A phenylalanine on a β-strand, in a surface rich in arginine and lysine, marked the binding site on the target, small ribosomal subunit protein uS9.

Target sequence: MPSKGPLQSVQVFGRKKTATAVAHCKRGNGLIKVNGRPLEMIEPRTLQYKLLEPVLLLGKERFAGVDIRVRVKGGGHVAQIYAIRQSISKALVAYYQKYVDEASKKEIKDILIQYDRTLLVADPRRCESKKFGGPGARARYQKSYR

Starting 94-residue minibinder: PHFSPETKNLFELVWENVLMVVAENQSDDGDEEFEKLKKNSPELKRELMKFLRKKAASMSVDEFEAFAIGVGTRANEAADKGMSLEEVIKLLVQ

Here is the predicted structure of the unmutated complex.
């Protein structure tokens, strides 16, 4: 029997347009990787700050006890960056809710939402169903606004 | 059934998530083991995909995403018990 007991983990998804990411967050030592590469190596580098936002906002201390591994597919480079950042944010919130406590989870969630709601909540302008099944691209905005 | 590109991406991500949790459990170098399992397990991938397509046929993308989280949780629990990839996949598709 492992001396550490059962491994604490959660899995969540992040999405932006047609880009989707899965994040597996488990108890660990502060590792964050995307598609097998360190977070700092993800392109385009002009959007690297967007990827780092959850870590910069919450501080390294809140990530120090977890390892987060992300796989991302679909969409373009920009959409993938947003999907990845959402998956990391959701993963930490879910991990704290399940294995730490509700007060800490709420603090983290409030910090993230106050800065940028799309870190945790799907963009209302996410991929429309008409992009994949509907005729008439001009009618695709059944949801009003931009 | 005809699945959206978004749903097809979710199928692949469920597979890769299962690979990640098994590979991490089996090796200190989880990235190397991930690639080895991915290359060497096309039959297991086909089994999982058949299962996922069957489940997704009656679900919205959001419903399938919630289901996929459950698949990942079960895979992680099985991998924590030391199950091989084959054992994990057989458990998942029951």
């Amino acid at each position: 029997m492992p001396s550490k007991g059962p491994l604490q983990s959660v899995q969540v998804f992040g999405r932006k347009k047609t880009a989707t990411a899965v994040a597996h967050c488990k108890r660990g030592n502060g590792l964050i990787k995307v598609n097998g590469r360190p977070l700092e190596m993800i392109e385009p580098r002009t959007l690297q700050y967007k990827l780092l936002e959850p870590v910069l906002l919450l501080g390294k201390e809140r990530f120090a006890g977890v390892d987060i591994r992300v796989r991302v597919k679909g969409g373009g480079h920009v959409a993938q960056i947003y999907a990845i950042r959402q998956s990391i944010s959701k993963a930490l919130v879910a991990y704290y809710q399940k294995y730490v406590d509700e007060a800490s989870k709420k603090e983290i969630k409030d910090i993230l939402i106050q800065y940028d709601r799309t870190l945790l909540v799907a963009d209302p302008r996410r991929c429309e169903s008409k992009k994949f099944g509907g005729p008439g691209a001009r009618a695709r905005y059944q949801k009003s606004y931009r | 059934p005809h699945f959206s590109p978004e749903t097809k991406n979710l199928f692949e991500l469920v597979w890769e998530n299962v690979l990640m949790v098994v590979a991490e459990n089996q090796s200190d170098d989880g990235d190397e083991e991930f690639e080895k399992l991915k290359k060497n397990s096309p039959e297991l991938k086909r089994e999982l995909m058949k299962f996922l397509r069957k489940k997704a046929a009656s679900m919205s993308v959001d419903e399938f995403e919630a289901f996929a989280i459950g698949v990942g949780t079960r895979a992680n629990e099985a991998a924590d018990k030391g199950m091989s990839l084959e054992e994990v996949i057989k458990l998942l598709v029951q």

Binder helices 1 and 4 met around this phenylalanine, target F13, and helix 2 added further contacts. All structures and outcomes here were computed predictions, not measurements. Each mutation was made in, and compared with, the reference, meaning the best design up to that point. Only improvements were carried forward.

In trial 1, E to M at position 24, the modelled interface deteriorated. The helix 1 glutamate had formed salt bridges with target K26 and R69. Methionine lay against both, and against target H24, but could not pair with their charges, a likely cause of the decline. The binder also shifted.

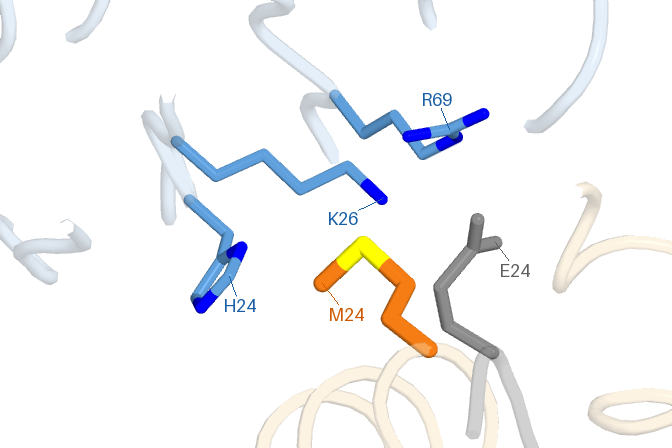
E to M at position 24, with the old side chain gray, the new one orange, and target H24, K26 and R69 blue. Throughout, dashed lines are the polar contacts of just the one model drawn; the text follows the consensus of the predictions, so the two can differ.

Trial 2 changed D to G at position 62, and the modelled interface deteriorated. Helix 4 lost a salt bridge to target R15, with no lasting contact from glycine in return, and binder E65 left target F13.

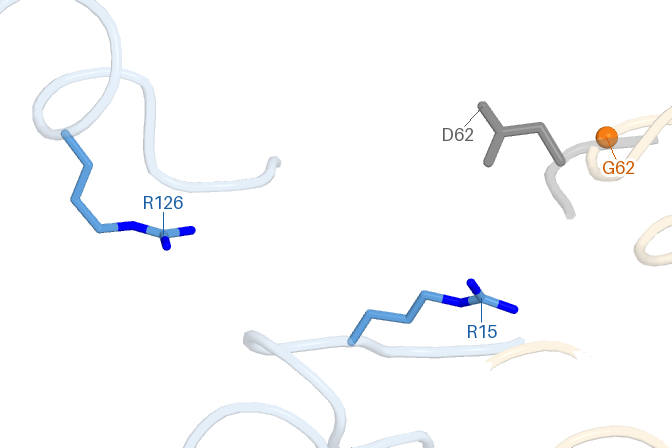
D to G at position 62, with target R15 and R126.

With N to Q at position 76, trial 3 improved the modelled interface. On helix 4, asparagine had hydrogen-bonded to target S9. Glutamine bonded to both S9 and Q11, presumably because its extra methylene extended the amide's reach. This variant became the reference.

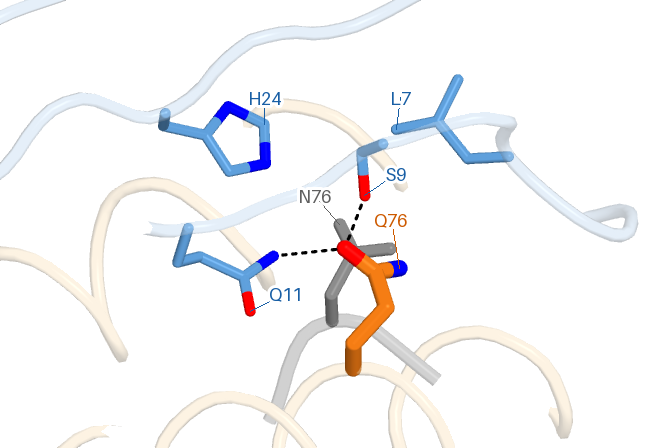
N to Q at position 76, near target L7, S9, Q11 and H24.

Trial 4, E to L at position 16, made the modelled interface deteriorate sharply. Leucine on helix 1 still rested against target R71, but the salt bridges to target R71 and K73 were gone. Nonpolar contact apparently could not replace charge pairing.

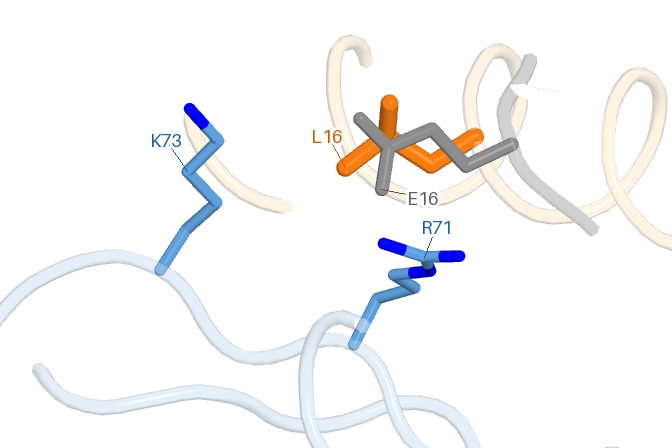
E to L at position 16, beside target R71 and K73.

After E to R at position 65 in trial 5, the modelled interface deteriorated greatly. The helix 4 glutamate had touched target F13 and paired with target R15. Arginine instead set a positive charge against R15, suggesting repulsion that new hydrogen bonds elsewhere, to target Q11, did not offset.

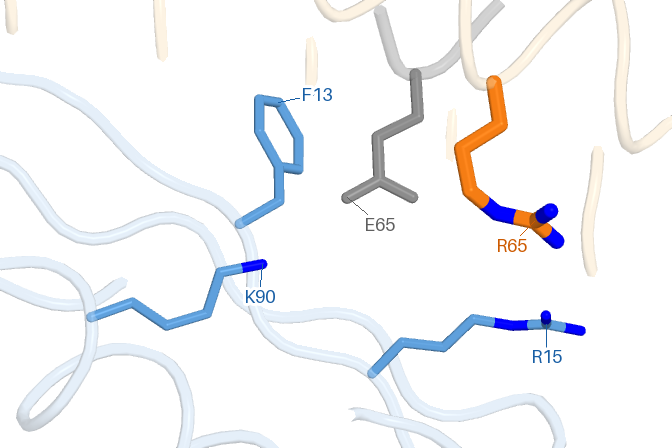
E to R at position 65, with target F13, R15 and K90.

Trial 6 changed A to G at position 79, and the modelled interface deteriorated severely. Neither residue had a consistent target partner, so contacts did not explain the result. Glycine's flexibility may have destabilized helix 4.

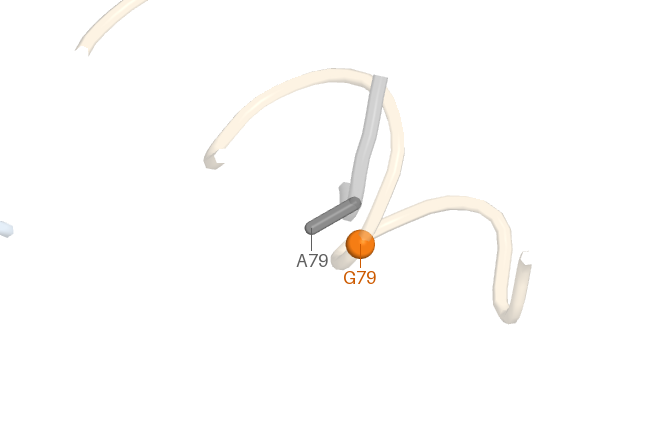
A to G at position 79, with no target residue close enough to draw.

In trial 7, D to I at position 80 caused a large deterioration of the modelled interface. The helix 4 aspartate had lain against target P6, whereas isoleucine only grazed target L7. A branched, nonpolar side chain may have fitted this target loop poorly.

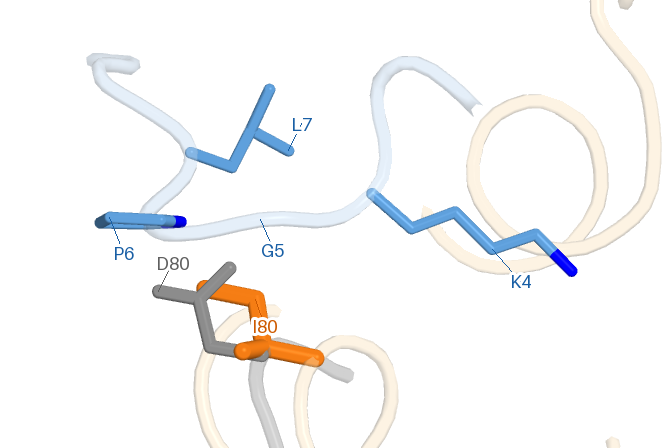
D to I at position 80, near target K4, G5, P6 and L7.

Trial 8, Q to S at position 26, left the modelled interface essentially unchanged. Neither polar side chain at this helix 1 position engaged the target consistently, and the mutation was not retained.

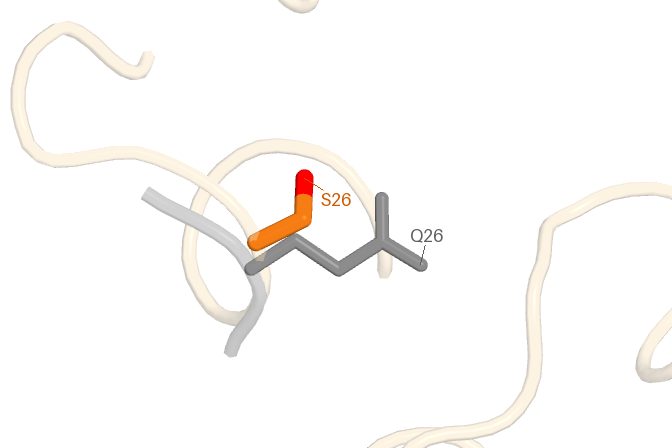
Q to S at position 26, with no target residue in range.

Following D to M at position 28 in trial 9, the modelled interface deteriorated sharply. This loop aspartate had only brushed target S3, and methionine found no regular partner. So small a contact change hardly explained the outcome; aspartate may have supported the shape of the binder's loop.

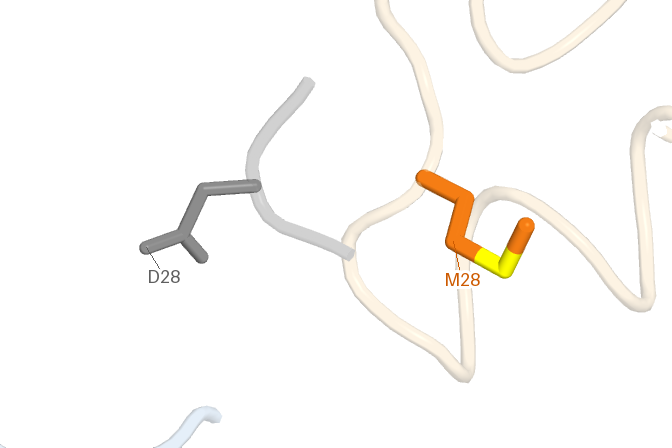
D to M at position 28, with the old binder laid onto the new pose and no target residue in range.

Trial 10 introduced M to H at position 20, and the modelled interface deteriorated greatly. From helix 1, methionine had spanned target H24, R69 and R71. Histidine reached only R69, probably because its polar ring was less adaptable than the flexible chain. Binder Q76 also lost its hydrogen bond to target S9.

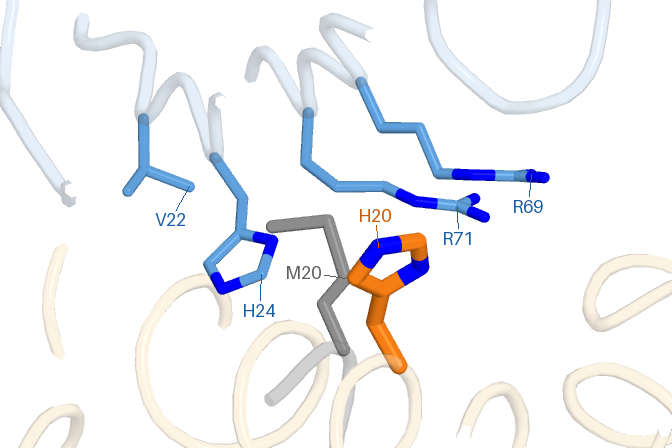
M to H at position 20, among target V22, H24, R69 and R71.

In trial 11, G to P at position 30, the modelled interface improved. Glycine had made no persistent contact, whereas proline settled against target R69 and may also have stiffened this part of helix 2. Elsewhere, binder P5 met target T18. The mutation joined Q76 in the reference.

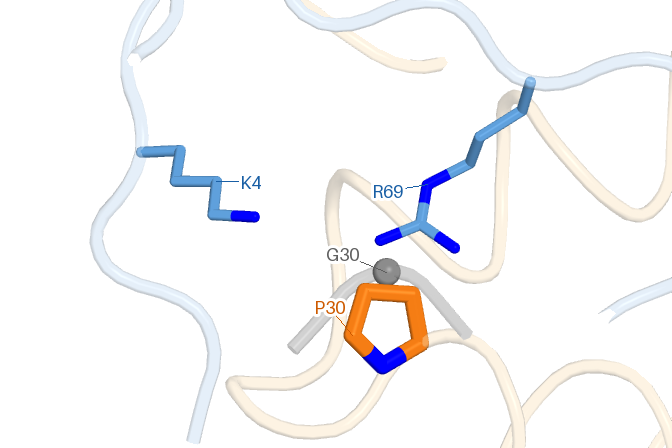
G to P at position 30, with target K4 and R69.

With L to F at position 13 in trial 12, the modelled interface deteriorated severely. The helix 1 leucine had nestled across two target strands, touching T20, A21 and V22 on one and R71, V72 and K73 on the other. Phenylalanine kept only T20 and V22, suggesting that its ring was too bulky to seat there.

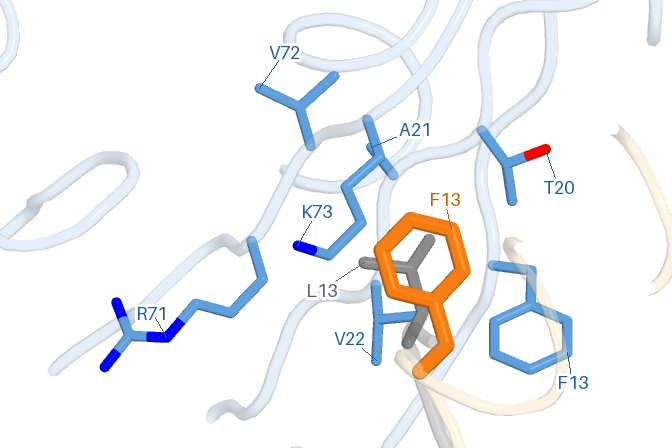
L to F at binder position 13, with target F13, T20 to V22 and R71 to K73.

Trial 13 changed Q to E at position 76, and the modelled interface held about level. Glutamine had by then been hydrogen-bonding to target S9 and H24. The similarly sized glutamate kept both, bonded to target Q11 and touched target L7. Losses elsewhere, including the salt bridge from binder E24 to target K26, may have balanced these gains. The reference kept glutamine.

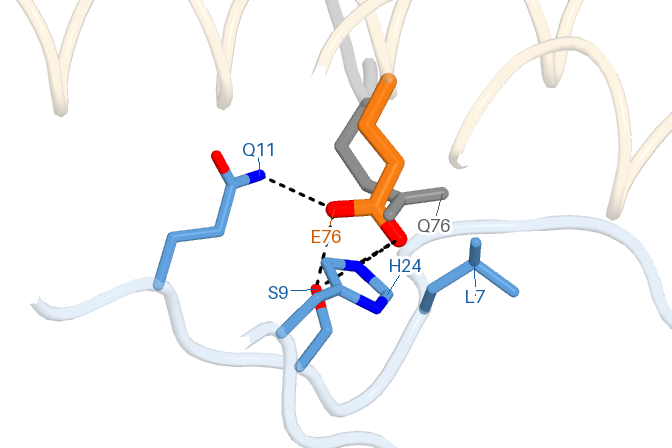
Q to E at position 76, near target L7, S9, Q11 and H24.

Trial 14, N to M at position 17, improved the modelled interface greatly. Asparagine on helix 1 had touched only target V22, while methionine reached target Q11, F13 and V22, plausibly covering this largely nonpolar patch better. Binder E6 also gained a salt bridge to target R15, although some other polar contacts lapsed. M17 was carried forward with P30 and Q76.

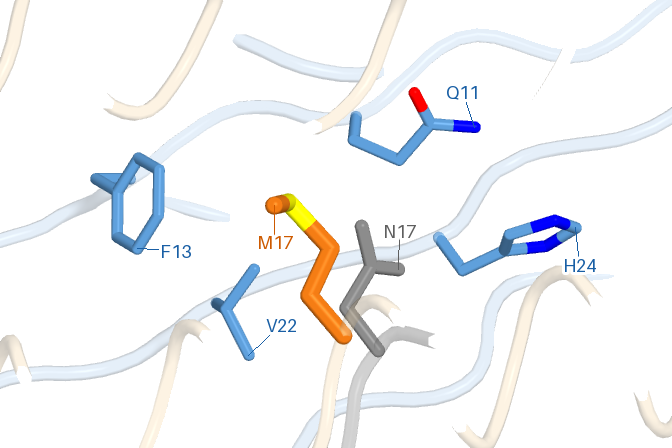
N to M at position 17, with target Q11, F13, V22 and H24.

After E to K at position 47 in trial 15, the modelled interface was much the same. Neither residue on helix 3 held a target contact, which probably made the charge reversal tolerable. The reference stood.

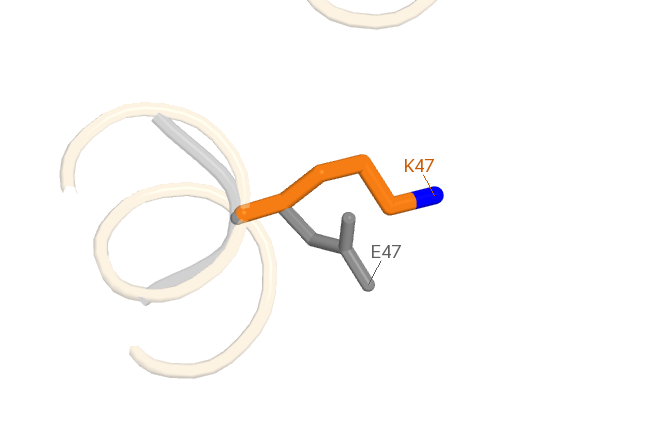
E to K at position 47, with no target residue near enough to show.

In trial 16, Q to N at position 76, the modelled interface deteriorated. In the current reference, glutamine hydrogen-bonded to the target backbone at L7 and S9 and to the side chains of target S9, Q11 and Y99. Asparagine bonded only to S9, again suggesting insufficient reach.

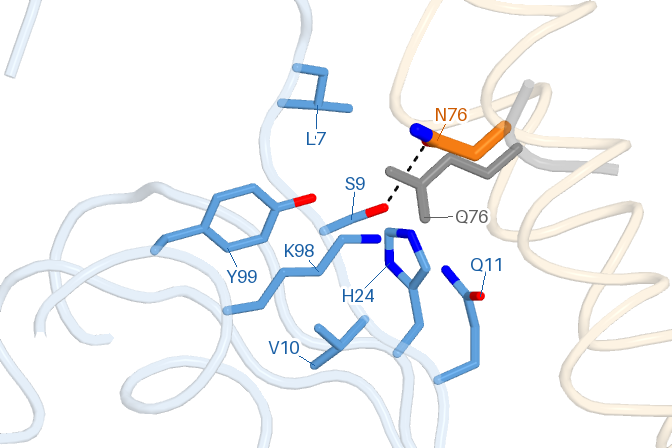
Q to N at position 76, with target residues including L7, S9, Q11 and Y99.

Trial 17 brought V to Y at position 14 and a steep deterioration of the modelled interface. Valine had only skimmed target F13, and tyrosine made no stable contact. The larger ring may have disturbed the seating of helix 1, since binder P5 and N9 lost contacts with target T18, and binder E6 its bridge to target R15.

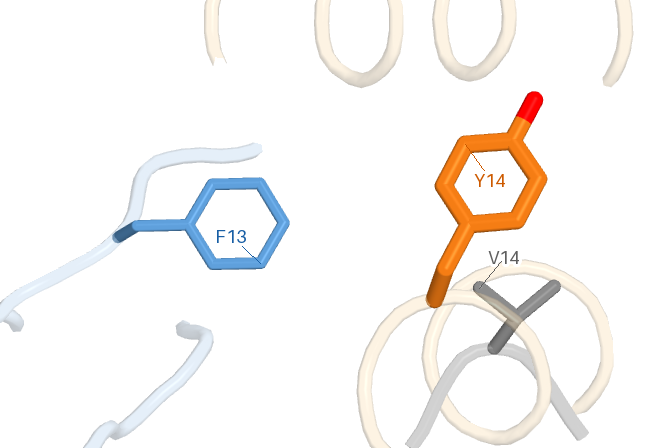
V to Y at position 14, beside target F13.

With Q to Y at position 76 in trial 18, the modelled interface deteriorated. Tyrosine leaned on target L7, S9 and H24 but reproduced none of glutamine's hydrogen bonds. The binder shifted, and its M17 left target F13. Aromatic bulk seemed a poor substitute for a well-placed polar group.

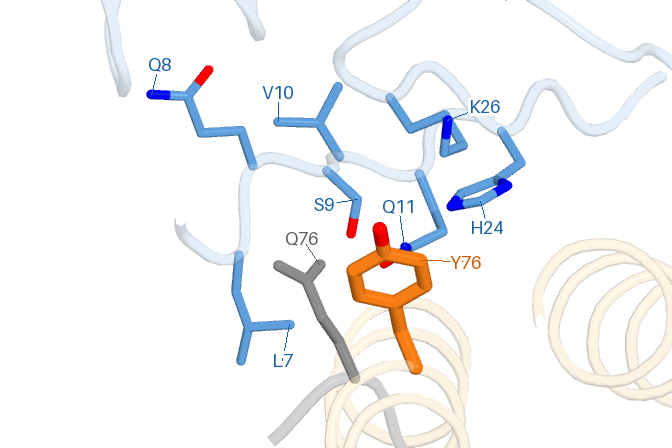
Q to Y at position 76, with target residues including L7, S9, Q11 and H24.

Trial 19 changed V to W at position 21, and the modelled interface deteriorated sharply. Valine had touched only target Q11; tryptophan contacted target S9, Q11, H24 and K26 and hydrogen-bonded to Q11. However, binder P5 and E6 lost target T18, and E6 its bridge to target R15. The ring's local gains may have come at the cost of displacing the start of helix 1.

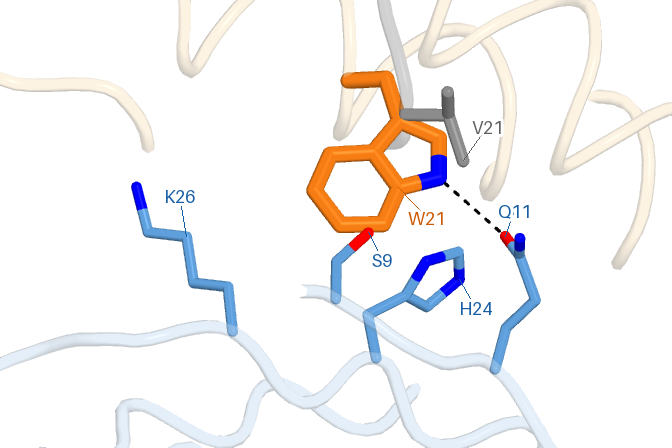
V to W at position 21, among target S9, Q11, H24 and K26.

The best design overall combined N to M at position 17, G to P at position 30 and N to Q at position 76. Its modelled interface was greatly improved over the start and was predicted with confidence.

Final sequence: PHFSPETKNLFELVWEMVLMVVAENQSDDPDEEFEKLKKNSPELKRELMKFLRKKAASMSVDEFEAFAIGVGTRAQEAADKGMSLEEVIKLLVQ

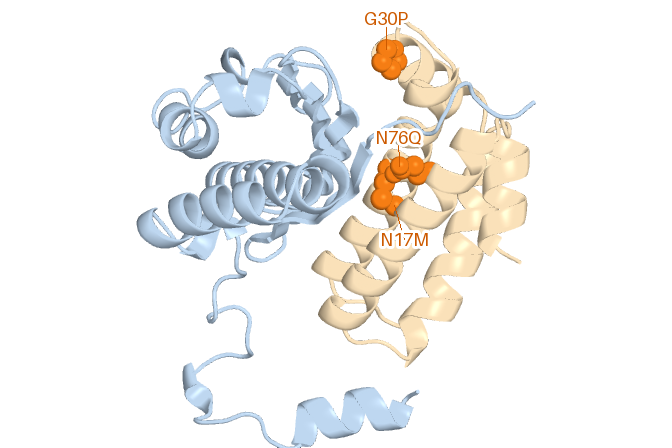
The final complex, with the target pale blue, the binder pale orange and side chains differing from the start as orange spheres.

The predictions favored a nonpolar center on binder helix 1: leucine at 13 across the target strands, methionine at 17 over target F13 and V22, and methionine at 20 along target H24, R69 and R71. Binder L10, A68 and I69 also covered target F13 but were not varied. Around this center, they favored acidic residues at binder positions 16 and 24, facing the basic patch around target R69 and R71, and at 62 and 65, facing target R15. Binder position 76 did best with a hydrogen-bonding side chain of glutamine's length, glutamate serving about equally, and position 30 did better with proline than glycine.

The predictions disfavored removing or reversing those acidic charges and placing aromatic rings at binder positions 13, 14, 20, 21 or 76, even where a ring added contacts. They also favored keeping binder D28, A79 and D80, despite their sparse or absent target contacts, while the changes tried at 26 and 47 made little difference.